# Minibinder variants against a GIY-YIG domain protein

A lone tryptophan sits in a loop of the binding site, among aromatic, aliphatic and charged side chains. The target is a GIY-YIG domain-containing protein from Bacteria candidate phyla, and the sequence may cover just one domain. All structures here are computed, as is each verdict on whether a mutation helps, harms or preserves binding.

Target sequence: MDERYFVYIITNYENTVLYTGITNNLQKRIEEHKKGISVNFFSNKYRLFKLVWFEEFPAPKEAITIEKKIKGWVRRKKIALIKSKNPNFKDLSTFR

Starting minibinder, 93 residues: EENIENFELEDLEKLVREIGKLIEKLTNPEQYEEANELLEKLIEAFYASMKKESEAEEKEDRERYRRIQARIKRHMKRLARLQLRFLKEQEKQ

Predicted starting complex, target first:
């Protein structure tokens, strides 16, 4: 059974808080972030809603390894990763 | 701590209480990454608590999950403020 896994990074409006996650359904997970914690609980400044980076993996073991690696990175390294594909920190969940 | 998705009600209460204590020890800008790790755990606990609340058969358990969620939100706000302050202090150096 071929399940696809995603490792992703979301952030707030000012890009000060970074969250790294893993899921087998990226679109649903991001909608949960936008509808759950972010919509009802924070000022706009702290809301975690913006998908700024993701990568798809064919196997969960690879995704888990990469997610753990990225969680261990300092902010600067996470920022460099995001900028390599998304230098303007656009919300990738709103694009086709 | 690991596999928070499978935590029972009491485990979630303990985790959130312990994180609250750890936040109080965050005083140095070099602890930005530590704050971020705690925030990540709170996010996972929040979604686990929401799922468990929706599955709970007893009203009392659902109320406890909602109280956990409220504490998580308060802690996440504290952490986000700390992370912003730590970043600004790092920029001065």
């Amino acid at each position: 059974m071929d399940e696809r896994y995603f490792v992703y990074i979301i952030t707030n409006y000012e890009n000060t808080v970074l969250y790294t996650g893993i899921t087998n359904n990226l679109q649903k997970r991001i909608e949960e972030h936008k509808k759950g914690i972010s919509v009802n609980f924070f000022s706009n400044k702290y809301r975690l809603f913006k998908l700024v980076w993701f990568e798809e993996f064919p196997a969960p073991k690879e995704a888990i390894t990469i997610e753990k690696k990225i969680k261990g990175w300092v902010r600067r390294k996470k920022i460099a990763l995001i900028k390599s594909k998304n230098p303007n920190f656009k919300d990738l969940s709103t694009f086709r | 701590e690991e596999n928070i998705e499978n935590f029972e009600l009491e485990d979630l209460e303990k985790l959130v209480r312990e994180i609250g204590k750890l936040i109080e020890k965050l005083t140095n800008p070099e602890q930005y990454e530590e704050a971020n790790e705690l925030l990540e755990k709170l996010i996972e606990a929040f979604y686990a608590s929401m799922k468990k609340e929706s599955e709970a058969e007893e009203k009392e358990d659902r109320e406890r999950y909602r109280r956990i969620q409220a504490r998580i939100k308060r802690h996440m706000k504290r952490l986000a403020r700390l992370q912003l302050r730590f970043l600004k202090e790092q920029e001065k150096q």

The binder meets the target with its second and third helices. Every mutation is in the binder, and each variant is built on the running best and compared with it. Mutations carry forward only where stated.

1. With glycine in place of Lys73, in helix 3, the variant comes out ahead in the prediction. The lysine rests against target Phe41, whereas glycine only grazes that ring and target Asn40. Binder Glu40 also loses its packing against target Lys71. Removing a long, charged side chain may let the helix settle beside this aromatic residue, though no new close contact explains the gain. Gly73 carries forward.

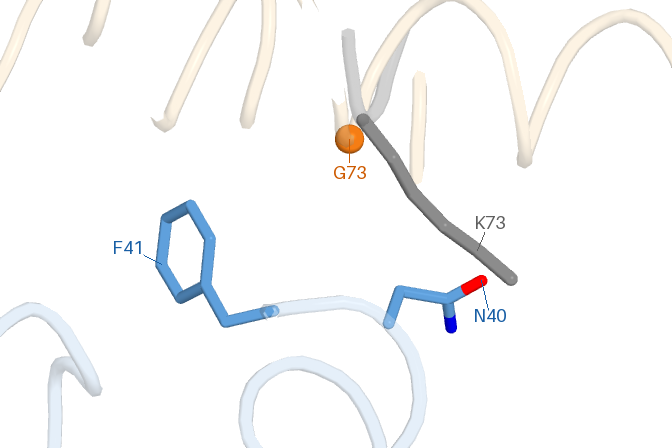
Glycine in place of binder Lys73 near target Asn40 and Phe41, with the old side chain gray, the new residue orange and target residues blue. In every panel, a dashed line is a polar contact in that particular model; the description keeps to bonds found in a majority of the models.

2. Tyrosine in place of Glu40, in helix 2, makes predicted binding weaker. Both residues lie against target Tyr19 and hydrogen-bond to the backbone of target Thr20. The tyrosine adds packing against target Thr20 and Lys71 and a hydrogen bond to the Thr20 side chain. These additions may not repay the loss of a negative charge near the lysine.

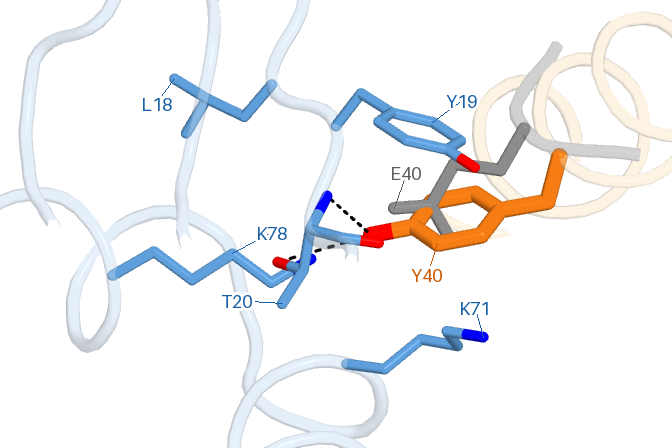
Tyrosine in place of binder Glu40, with target Tyr19, Thr20 and Lys71.

3. Isoleucine in place of Asn36 (helix 2) and lysine in place of Leu84 (helix 3) leave the variant far behind in the prediction. The binder shifts position, and Asn36's hydrogen bond to the backbone of target Leu18 gives way to isoleucine packing against target Thr16 and Arg75. Leu84 skims target Glu14, Thr16, Lys45 and Tyr46, while the lysine finds no lasting partner. The lost hydrogen bond and repulsion from target Lys45 are both plausible causes.

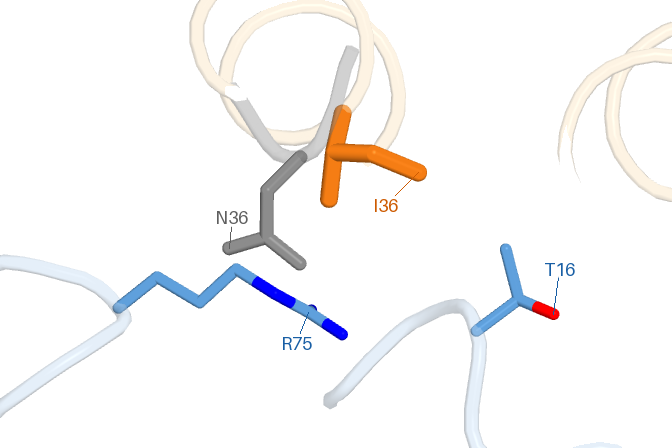
Isoleucine in place of binder Asn36, with target Thr16 and Arg75.

4. Predicted binding is much weaker with glutamine in place of Glu44, in helix 2. The glutamate forms a salt bridge with target Lys71, which glutamine hardly reaches, and binder Glu40 loses its hydrogen bond to the backbone of target Thr20. Since glutamine is nearly the same size as glutamate, the loss probably reflects the missing charge.

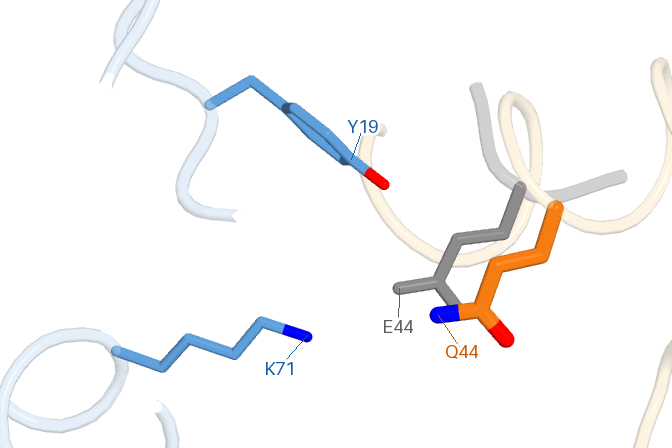
Glutamine in place of binder Glu44, with target Tyr19 and Lys71.

5. With lysine in place of Glu44, the modelled interface deteriorates sharply. The binder can no longer be placed reliably, so its new contacts are unknown. Reversing the charge would be expected to turn the attraction to target Lys71 into repulsion.

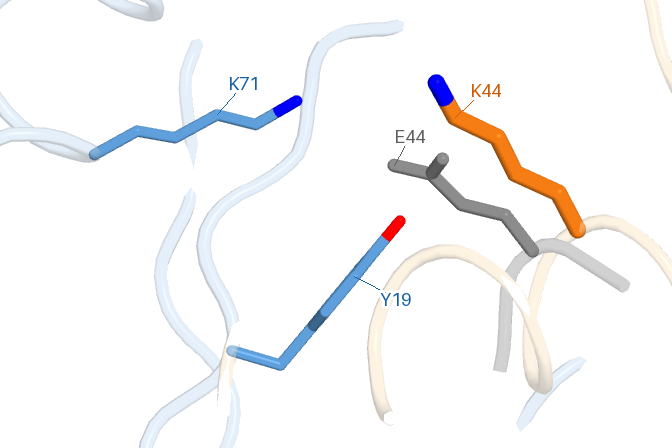
Lysine in place of binder Glu44, with target Tyr19 and Lys71.

6. Tryptophan in place of Glu44 comes out far behind in the prediction. No dependable binding arrangement emerges. A large neutral ring cannot form the salt bridge with target Lys71, and its extra surface is apparently no substitute.

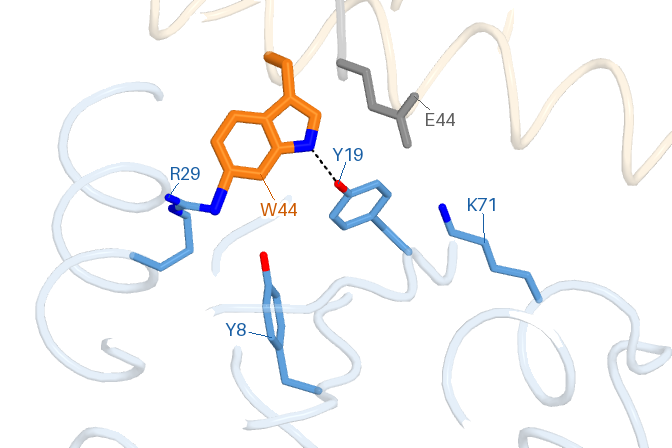
Tryptophan in place of binder Glu44, with target Tyr8, Tyr19, Arg29 and Lys71.

7. Phenylalanine in place of both Ile43 (helix 2) and Gly73 (helix 3) gives much weaker predicted binding. In the running best, Ile43 nestles against target Tyr19 and Leu48, and Gly73 sits just within reach of target Asn40 and Phe41. The variant's position on the target is uncertain. Either ring could crowd the interface, and their effects cannot be separated.

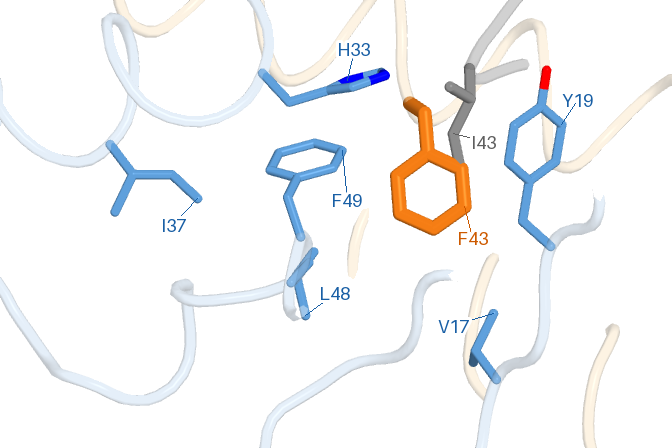
Phenylalanine in place of binder Ile43, with target Tyr19, Ile37, Leu48 and their neighbours.

8. With phenylalanine in place of Tyr47 (helix 2) and leucine in place of Met76 (helix 3), the modelled interface improves. Losing the tyrosine hydroxyl removes hydrogen bonds to target His33 and to the backbone of target Glu32 and His33. The ring still lies against target Glu32, His33 and Ile37, and now meets Arg29 too. Leucine, like methionine, contacts target Phe41, and being less flexible it may pay less to hold still there. This variant alone cannot apportion the credit. Both mutations join the running best.

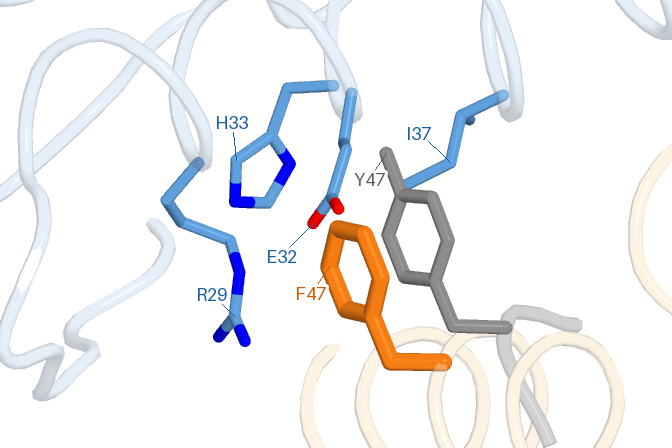
Phenylalanine in place of binder Tyr47, with target Arg29, Glu32, His33 and Ile37.

9. Methionine in place of Gln83, in helix 3, comes out behind in the prediction. Either side chain leans on target Val17, so the contacts do not explain the difference.

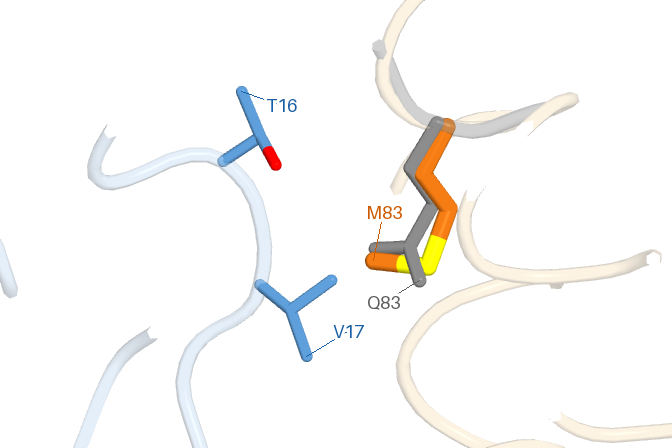
Methionine in place of binder Gln83, with target Thr16 and Val17.

10. Predicted binding is weaker with phenylalanine in place of Leu87, in helix 3. The ring keeps leucine's contacts with target Thr16 and Arg75, but binder Glu40 loses its hydrogen bond to the backbone of target Thr20. The added bulk may nudge the binder enough to disturb helix 2.

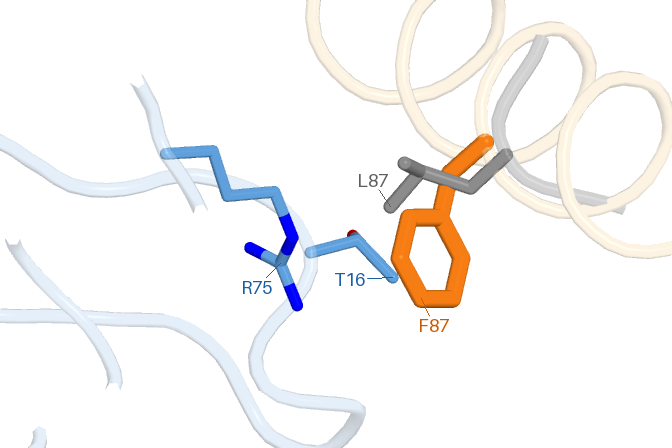
Phenylalanine in place of binder Leu87, with target Thr16 and Arg75.

11. With tryptophan in place of both Asn36 (helix 2) and Ala80 (helix 3), the modelled interface deteriorates severely. Beforehand, Asn36 hydrogen-bonds to the backbone of target Leu18 and Ala80 fits against target Tyr46. Afterwards, the binder has no trustworthy placement. One or both positions probably lack room for so large a ring.

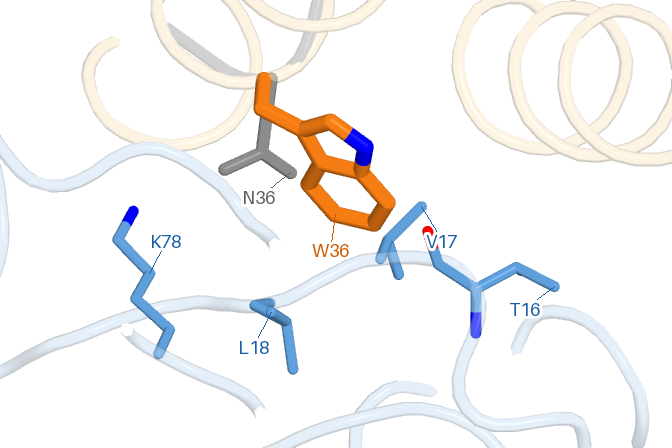
Tryptophan in place of binder Asn36, with target Thr16, Val17, Leu18 and Lys78.

12. Lysine in place of Tyr32 and glycine in place of Glu40, both in helix 2, put the variant behind in the prediction. Tyr32 lies along target Arg75 and hydrogen-bonds to it and to the backbone of target Thr16. In the running best, Glu40 forms a salt bridge with target Lys71 while also engaging target Tyr19 and Thr20. Neither replacement holds a stable contact, and the binder sits differently, perhaps because it has lost these polar anchors.

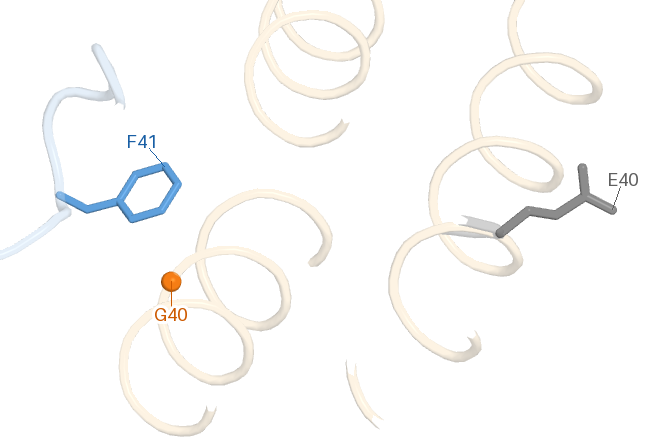
Glycine in place of binder Glu40, with target Phe41.

13. Tyrosine in place of Leu39, in helix 2, makes predicted binding far weaker. Leucine makes a hydrophobic contact with target Val17, while the variant finds no convincing way to dock. The longer, polar-tipped ring is probably too big for this spot.

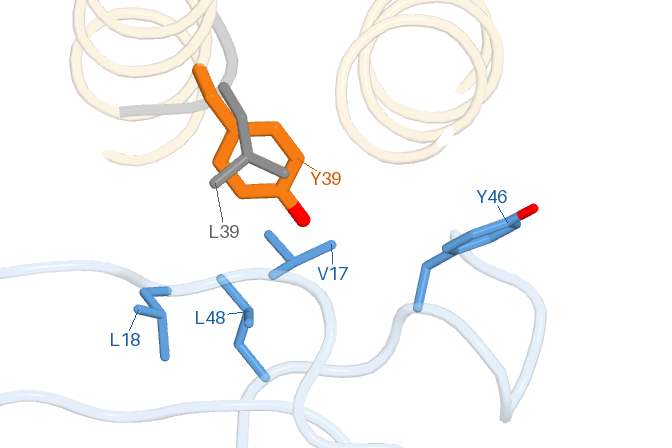
Tyrosine in place of binder Leu39, with target Val17, Leu18, Tyr46 and Leu48.

14. The variant with glutamine in place of Tyr32 and phenylalanine in place of Glu44 comes out far behind in the prediction. Its placement is too uncertain to show new contacts. It gives up both the tyrosine that engages target Thr16 and Arg75 and the Glu44 salt bridge to target Lys71. Judging by the other mutations at position 44, the lost charge could be enough by itself.

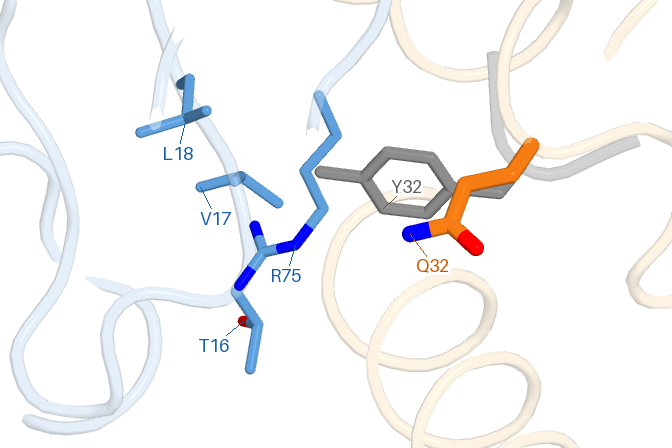
Glutamine in place of binder Tyr32, with target Thr16, Val17, Leu18 and Arg75.

15. Tyrosine in place of Phe47 leaves predicted binding essentially unchanged. The restored hydroxyl hydrogen-bonds to target His33, and the ring keeps its packing against target His33 and Ile37 but not Arg29 or Glu32. Binder Leu76 gains a contact with target Ile37. Either ring seems to serve, which suggests that Leu76 supplies most of the gain in variant 8. The running best keeps Phe47.

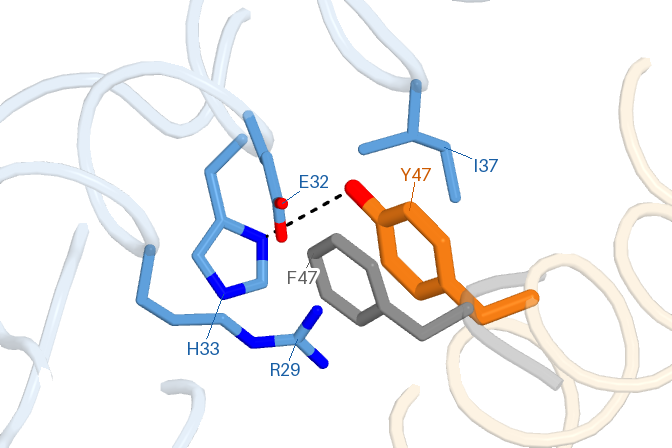
Tyrosine in place of binder Phe47, with target Arg29, Glu32, His33 and Ile37.

16. With glutamate in place of Leu84, in helix 3, predicted binding is stronger. Leucine rests against target Thr16. Glutamate keeps that contact, forms a salt bridge with target Lys45, and both touches and hydrogen-bonds to target Tyr46. These gains appear to outweigh the like charges now close together: binder Glu84 near target Glu14, and binder Lys88 near target Lys45. Glu84 is kept.

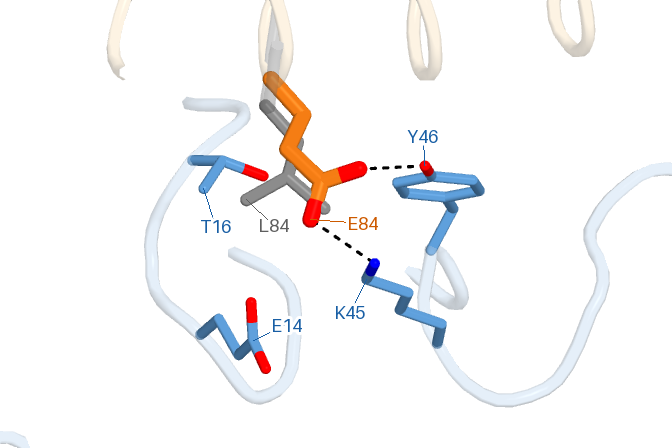
Glutamate in place of binder Leu84, with target Glu14, Thr16, Lys45 and Tyr46.

The best design overall is variant 16, which carries Phe47, Gly73, Leu76 and Glu84. It comes out far ahead of the starting design in the prediction, and its interface is modelled with confidence.

Final sequence: EENIENFELEDLEKLVREIGKLIEKLTNPEQYEEANELLEKLIEAFFASMKKESEAEEKEDRERYRRIQARIGRHLKRLARLQERFLKEQEKQ

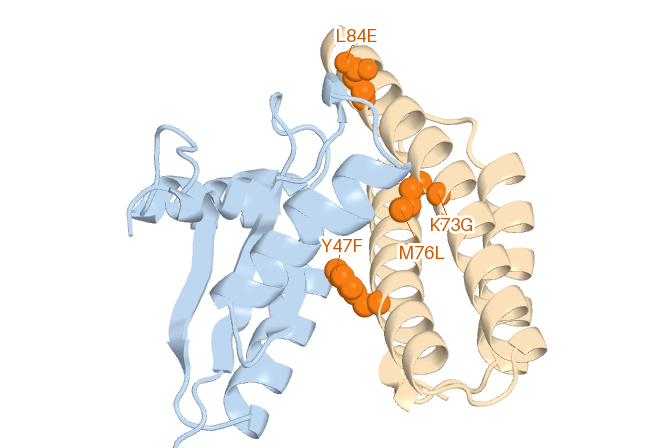
The whole final complex, with the target pale blue, the binder pale orange and side chains that differ from the start as orange spheres.

## What the predictions favor

On binder helix 2, the predictions favor glutamates at positions 40 and 44, facing target Lys71. Glu44 is the clearest case, since even glutamine there greatly weakens predicted binding. Aliphatic Leu39 and Ile43 cover target Val17, Tyr19 and Ile37, and position 47 accepts either phenylalanine or tyrosine against target His33. Binder Tyr32 and Asn36 hydrogen-bond to the target backbone, although they, like Ile43, are changed only in paired mutations. Binder Glu33 and Phe46 also contact the target but are untested.

On helix 3, the favored residues are glycine over lysine at 73, probably leucine at 76 beside target Phe41 and Phe42, and glutamate at 84 to meet target Lys45 and Tyr46. The best design also retains the small Ala80, the polar Gln83 and the aliphatic Leu87.

The predictions argue against removing negative charge near target Lys71 and against adding aromatic bulk at binder positions 39, 40, 44 and 87, and possibly at 36, 43, 73 and 80. On this surface, matching charge and size appears to matter more than adding contacts.